Nanobody design against a BrnT family toxin

The target is a BrnT family toxin from Microcoleaceae: MQFEWDENKNAQNLKKHGISFEEAQEIFDGIVFNAIDERFDYGEIREISIGAIQGVVIVTVAHTEKNGVIRIIWCKKSHSSRKKYLL

The starting nanobody, numbered sequentially rather than by an antibody scheme: EVQLVESGGGLVKPGGSLRLSCAASGFKVSDNIMAWFRQAPGKEREFVSAIMGERLYSYADSVKGRFTISRDNAKNSLYLQMNSLRAEDTAVYYCAALDYEVVLPLPLGRPSYWGQGTLVTVSS

Co-folded model of the target and the binder:
């Protein structure tokens, strides 16, 4: 599985949310939960994915996909498993 | 007392459709991660699909685009709509529940509760 992102957005994400896109891509090594992001017409299909890194830390990732390449847009850590009701 | 009871399995021809149901009692399906697993003869049990919250879904690559998981909170039931069935979909299908208090485990191999299973056979 191949990943790409804007490095300026990656740096901003690390500063704002305490997690880098490099760390977040690990969720795609396991079972992830997905929702299509229908809040706007982005001109492309965008998804919100929820999975775990290191087996325990819950991470939410916004991304698109084209030709087998996942483009990460933002990511954040979840506060607890119960916070998943808020997505 | 928690129970999960699957139904809707049967014999179906390739390309056909089948809808599995899972009636839950002793807990609310809306308060749990609900999942389907399957086990083909001679193979290990494998993940099929899961639903979390109102709009979060997970599908194994082998079933994506053909199977749809859903639930009915009023009937406290979980469903699996299976379309475009293939011979490799032949298996015993299990309904499963995970507590939200368990962090999303990877793999989803430790459900708190299992049903007894319902047999789906896809054959000419």
């Amino acid at each position: 599985m191949q990943f790409e992102w804007d490095e300026n957005k990656n740096a901003q994400n690390l500063k704002k949310h305490g997690i880098s896109f490099e760390e977040a891509q690990e969720i795609f090594d396991g079972i992830v939960f997905n929702a299509i992001d229908e809040r706007f017409d982005y001109g492309e299909i965008r998804e919100i994915s929820i999975g775990a890194i290191q087996g325990v830390v819950i991470v939410t990732v916004a991304h698109t996909e084209k030709n087998g390449v996942i483009r990460i847009i933002w990511c954040k850590k979840s506060h607890s498993s119960r916070k998943k009701y808020l997505l | 007392e928690v129970q999960l009871v699957e139904s809707g399995g049967g014999l179906v021809k390739p390309g056909g459709s089948l809808r599995l149901s899972c009636a839950a009692s002793g807990f609310k399906v809306s308060d749990n991660i609900m999942a389907w697993f399957r086990q083909a003869p001679g193979k290990e049990r494998e993940f099929v699909s899961a639903i979390m919250g109102e709009r979060l879904y997970s599908y194994a690559d082998s079933v994506k685009g053909r199977f749809t998981i859903s639930r009915d909170n009023a009937k406290n039931s979980l469903y699996l709509q299976m379309n475009s069935l293939r011979a490799e979909d032949t298996a015993v299908y299990y309904c499963a529940a995970l507590d939200y208090e368990v962090v999303l485990p990877l793999p989803l191999g430790r459900p708190s509760y299992w049903g007894q299973g319902t047999l789906v056979t896809v054959s000419s």

All structures and binding outcomes here are computed predictions, not laboratory measurements.

1. Q: What does Y100P do in the binder's CDR3 loop?
A: Predicted affinity holds steady, and the starting design remains the baseline. Y100 forms a backbone hydrogen bond with target S81, while proline makes no consistent contact. That bond seems dispensable in this design.

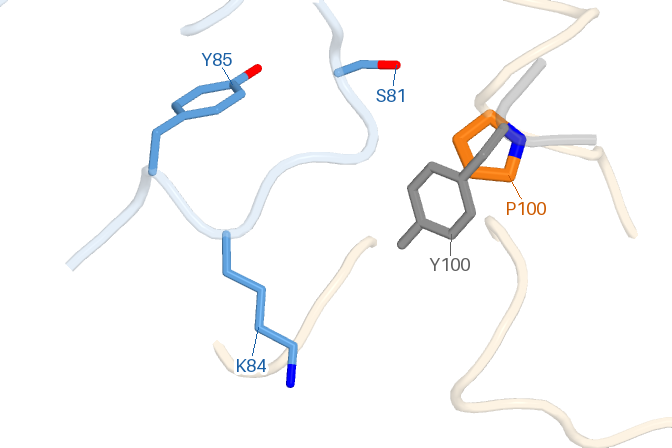
Y100P, with the old side chain in gray, the new one in orange, and target S81, K84 and Y85 in blue. Each close-up shows one of several predicted models, with close polar atoms joined by dashes; only those that persist from model to model count as bonds in the text.

2. Q: What if three leucines turn polar, with L56R/L106H/L108Q?
A: The variant ranks lower and is dropped. In CDR2, L56 lies against target F33, N34, A35, I50 and L87; in CDR3, L106 meets target I31 and L108 has no regular partner. The variant cannot be placed reliably, but polar groups plausibly suit this largely hydrophobic surface poorly.

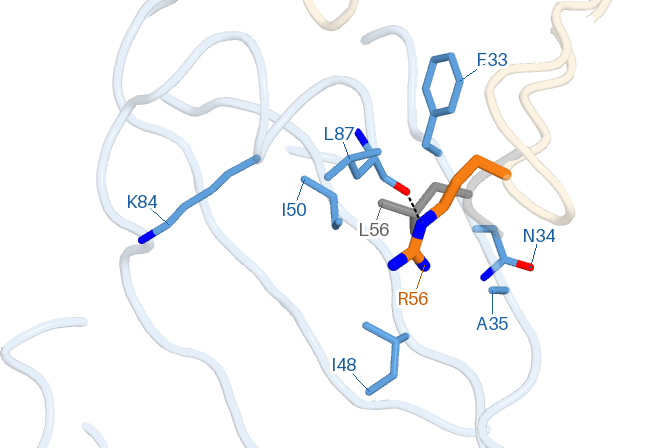
L56R among target residues including F33, A35, I50 and L87.

3. Q: How does L56F/S58A/L104F fare, spanning CDR2 and CDR3?
A: Predicted affinity rises sharply, making this the baseline. Both phenylalanines keep the leucines' contacts, with F56 adding target I48 and F104 adding target A52. A58 gives up serine's hydrogen bond to the target's V32 backbone but stays against F33. Binder M52 and Y100 also reach target L87, and Y100 meets target K83. Larger rings probably fill the hydrophobic surface better, though no single change can be credited.

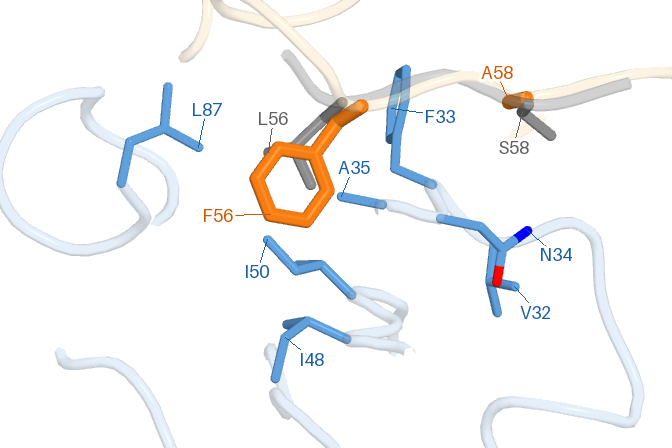
L56F/S58A with target V32, F33, N34, A35, I48, I50 and L87.

4. Q: What comes of adding aromatic rings through I33Y/P105H/L106W?
A: This is predicted to diminish binding, so the baseline stands. In CDR1, Y33 loses isoleucine's contact with target F33. In CDR3, W106 only grazes target I31, where leucine covered I31 and F33. The binder shifts, and H105 gains a hydrogen bond to the target's G55 backbone and contact with V56, apparently too little compensation.

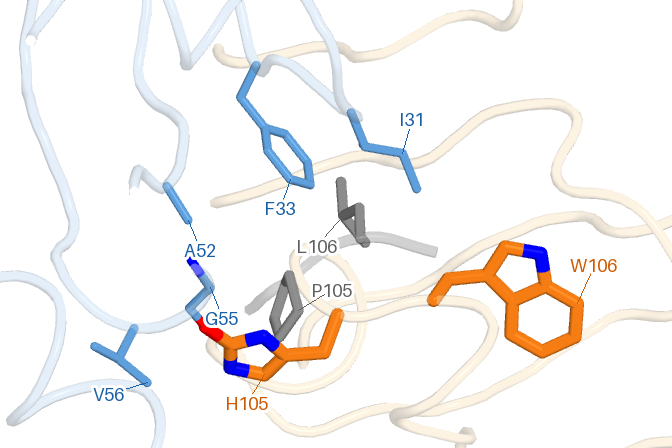
P105H/L106W near target I31, F33, G55 and V56.

5. Q: Does one extra carbon in CDR3, V103I, matter?
A: The change is predicted to be tolerated, with no clear gain, and is not kept. Valine touches target F33, whereas isoleucine touches target S81, perhaps an even trade.

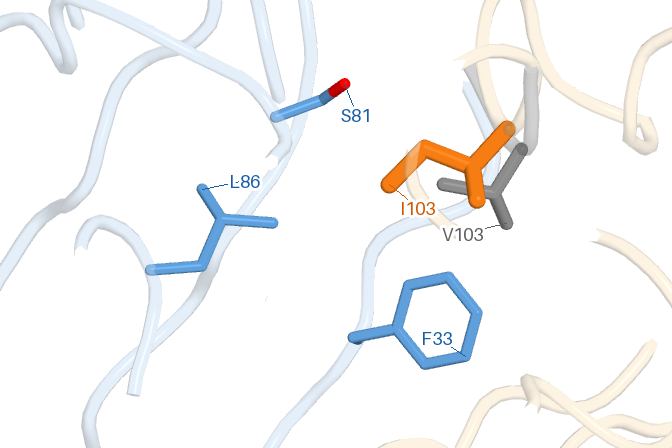
V103I beside target F33, S81 and L86.

6. Q: What happens when G53R adds a long side chain to CDR2?
A: Predicted affinity falls, and glycine stays. Arginine rests against target L87, which glycine only brushed, but binder M52 and Y100 both lose that residue, and Y100 loses its bond to target S81. The new contact may simply displace more useful ones.

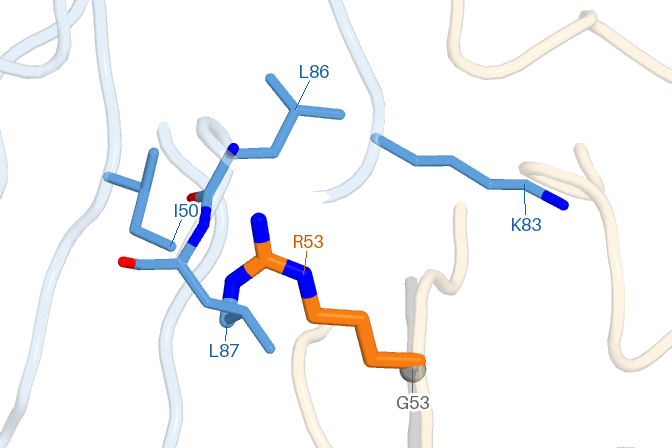
G53R with target I50, K83, L86 and L87.

7. Q: How does L106F, in CDR3, compare with the baseline?
A: It ranks about level, so leucine is retained. Phenylalanine keeps the contact with target I31 but not the one with F33. An aromatic ring seems to offer nothing extra here.

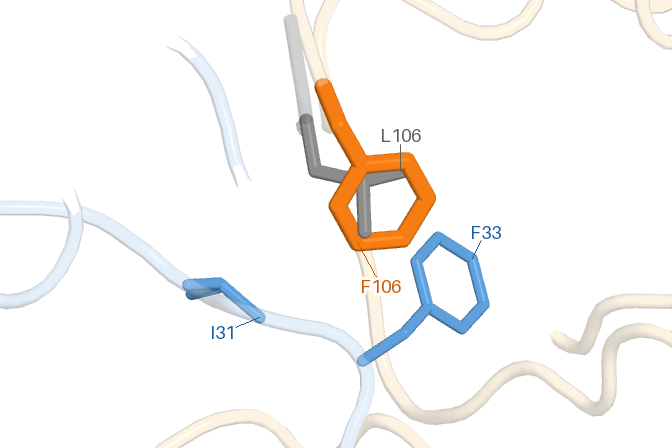
L106F next to target I31 and F33.

8. Q: What about D31E/M52I/E101Y, one change in each CDR?
A: The combination is expected to reduce affinity greatly and is discarded. Replacing E101 removes a salt bridge to target R82, which neutral tyrosine cannot form. I52 lacks methionine's contact with target L86, and E31 loses a faint touch on target K83. Lost charge pairing and shorter reach at position 52 could both contribute.

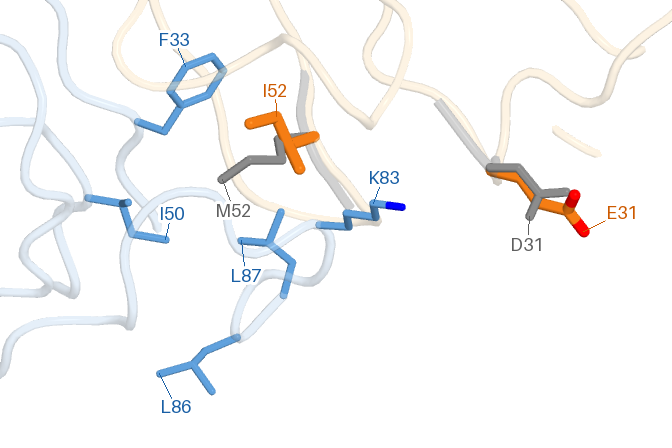
D31E/M52I with target F33, I50, K83, L86 and L87.

9. Q: Where does S30E/F56V/Y57S, in CDR1 and CDR2, rank?
A: It ranks far lower, leaving the baseline in place. V56 keeps target F33 and finds Y85, but gives up N34, A35, I48, I50 and L87, suggesting that valine is too small. E30 loses a backbone hydrogen bond with target K83, while S57 preserves the one with target N34. A new salt bridge from binder R55 to target E38 does not rescue the variant.

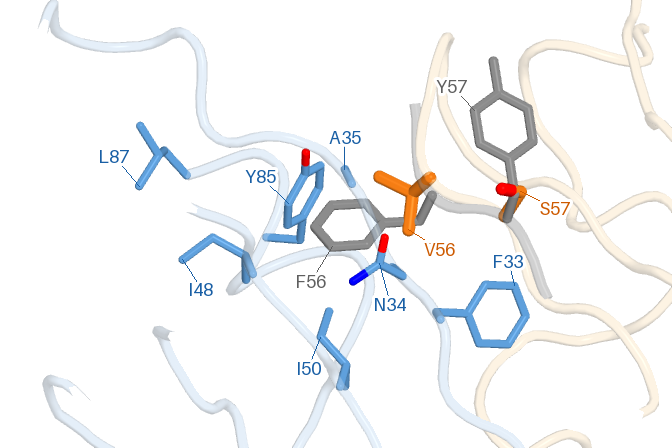
F56V/Y57S among target residues including F33, N34, I48 and Y85.

10. Q: What is the effect of a positive charge in CDR3, from Y100R?
A: It is predicted to be damaging and is not adopted. In this baseline, Y100 lies against target R82, K83 and L87 as well as bonding to S81. Arginine contacts only target L86, and binder I33 and V103 lose target F33. Since proline was tolerated in the starting design, the cost may reflect tyrosine's newer packing, or charge placed near basic target residues.

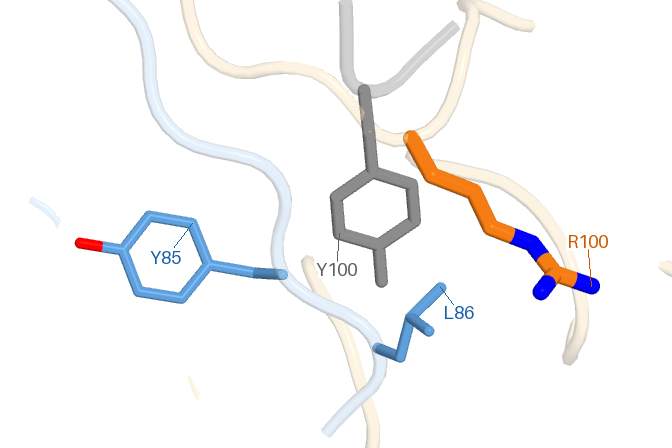
Y100R near target Y85 and L86, with the old binder laid onto the new pose.

11. Q: How does the design respond to M52I/R55G/P105N?
A: Predicted affinity falls steeply, and none of the changes is kept. I52 holds target F33 but loses L86 and L87. Also in CDR2, G55 gives up arginine's packing against target A35 and its hydrogen bond to the I36 backbone. N105, like proline, only skims target G55. The binder shifts, possibly because CDR2 is less well anchored.

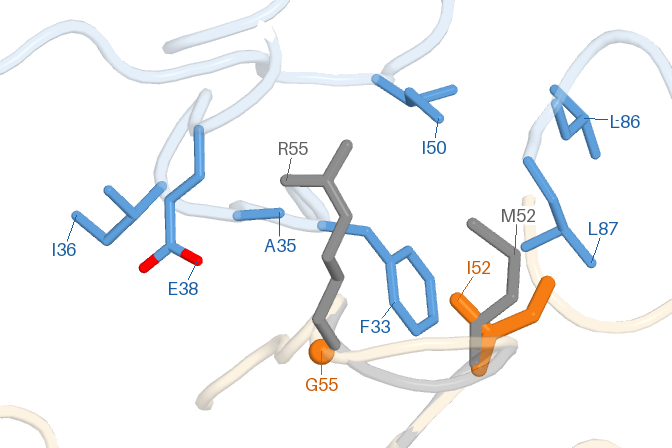
M52I/R55G with target residues including F33, A35, I36, L86 and L87.

12. Q: What if three side chains shrink, with R55G/Y57S/E101D?
A: This is predicted to diminish binding markedly, so the baseline stays. G55 again loses the hold on target A35 and I36, while S57 keeps its backbone bond to target N34. The binder moves, and D101 forms no salt bridge with target R82. Aspartate has glutamate's charge but may lack the reach.

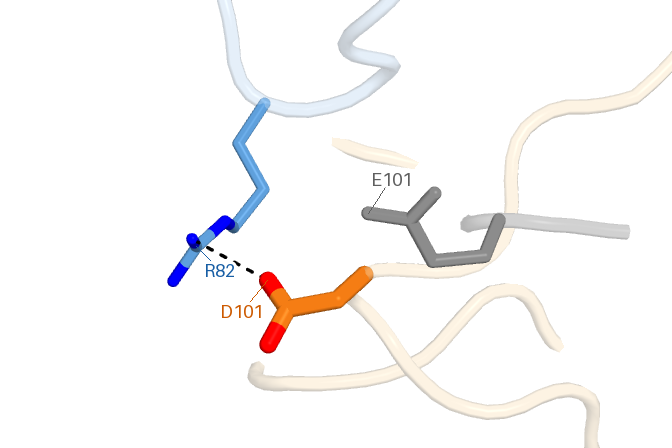
E101D and target R82, with the old binder superimposed on the new pose.

13. Q: What does redistributing bulk through I33Y/F56I/A58F do?
A: The variant ranks much lower and is set aside. In the baseline, all three binder positions touch target F33. No dependable arrangement emerges for the variant, so crowding by the new rings and loss of the broad F56 contact are only possible explanations.

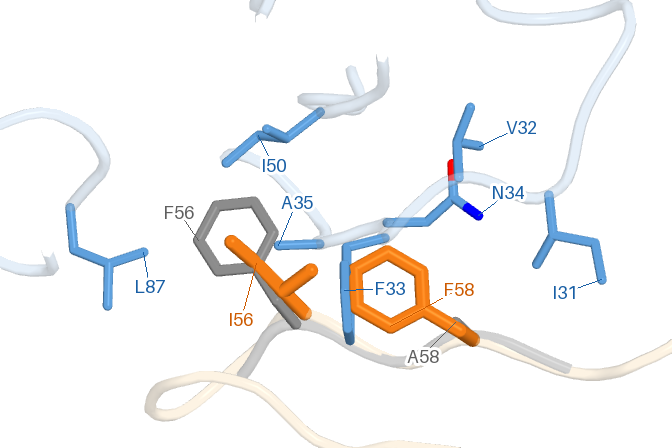
F56I/A58F laid onto the earlier design's pose, near target I31, V32, F33 and I50.

14. Q: And A50Y/R55W/E101D, in CDR2 and CDR3?
A: The set is expected to reduce affinity severely and is not carried forward. It replaces a small residue facing target F33, the arginine bonded to target I36 and the glutamate paired with target R82. The variant's placement is too uncertain to show which matters most.

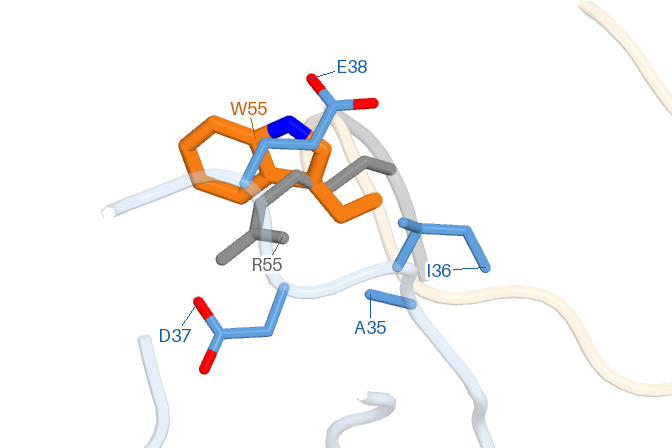
R55W laid onto the earlier design's pose, beside target A35, I36, D37 and E38.

15. Q: What follows from S30W/M52I/Y100Q, across the three CDRs?
A: It is predicted to be highly damaging, and the baseline is unchanged. W30 loses the backbone bond with target K83, I52 loses target L86, and Q100 trades tyrosine's contacts for a light touch on that same leucine. The salt bridge from binder E101 to target R82 also goes. Together these suggest a looser grip on the target's C-terminal stretch.

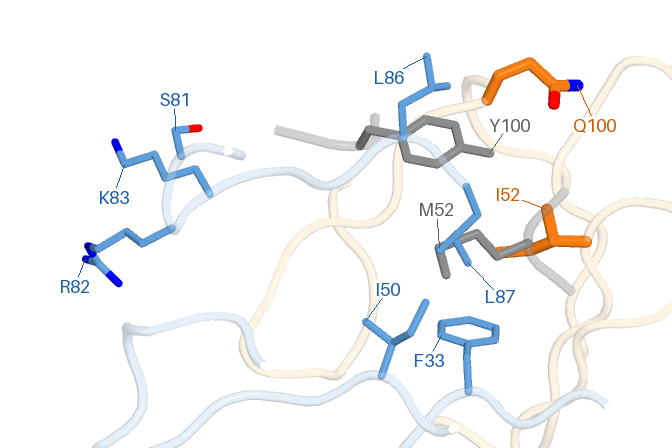
M52I/Y100Q with target residues including S81, R82, K83, L86 and L87.

16. Q: What does Y57T do on its own in CDR2?
A: It is predicted to boost binding and becomes the baseline. Both residues make the same backbone-to-backbone hydrogen bond with target N34, so that contact does not explain the gain. Threonine's preference for extended strands might steady the pairing.

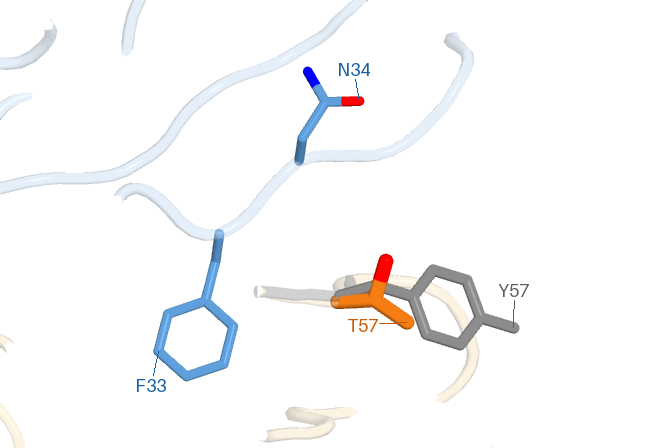
Y57T alongside target F33 and N34.

The best design carries L56F/Y57T/S58A/L104F and ranks far higher than the start, with moderate confidence in its predicted interface: EVQLVESGGGLVKPGGSLRLSCAASGFKVSDNIMAWFRQAPGKEREFVSAIMGERFTAYADSVKGRFTISRDNAKNSLYLQMNSLRAEDTAVYYCAALDYEVVFPLPLGRPSYWGQGTLVTVSS

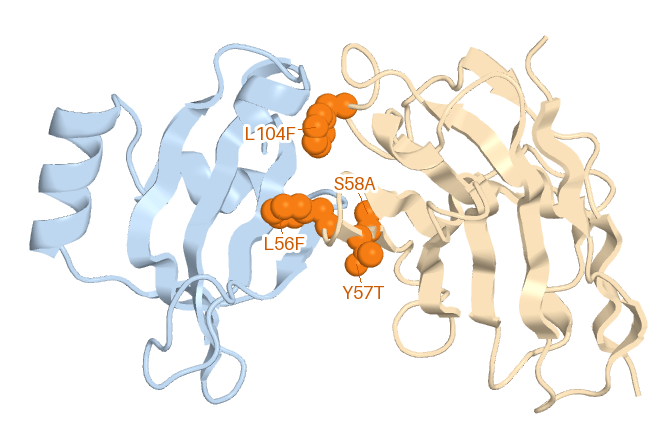
The final complex, with the target in pale blue, the binder in pale orange and the side chains that differ from the start as orange spheres.

The predictions favor a binder that surrounds target F33 and covers its hydrophobic neighbors. Binder F56 and F104 supply broad aromatic surfaces, advantageous as a set with the small A58. Binder I33, A50, M52, V103 and L106 also gather around target F33, while framework F47 meets target I31. Threonine is favored at binder position 57, whose backbone pairs with target N34.

Around this core, the favored design keeps long side chains: M52 reaching target L86 and L87, R55 bonding to the target's I36 backbone, and E101 beside target R82. It also keeps G53 small and Y100 against the target's C-terminal stretch.

The predictions argue most directly against arginine at binder positions 53 and 100. On the weaker evidence of combined changes, they also discourage small or charged residues at 56, large rings at 33, 50 and 58, and shorter side chains at 52, 55 and 101.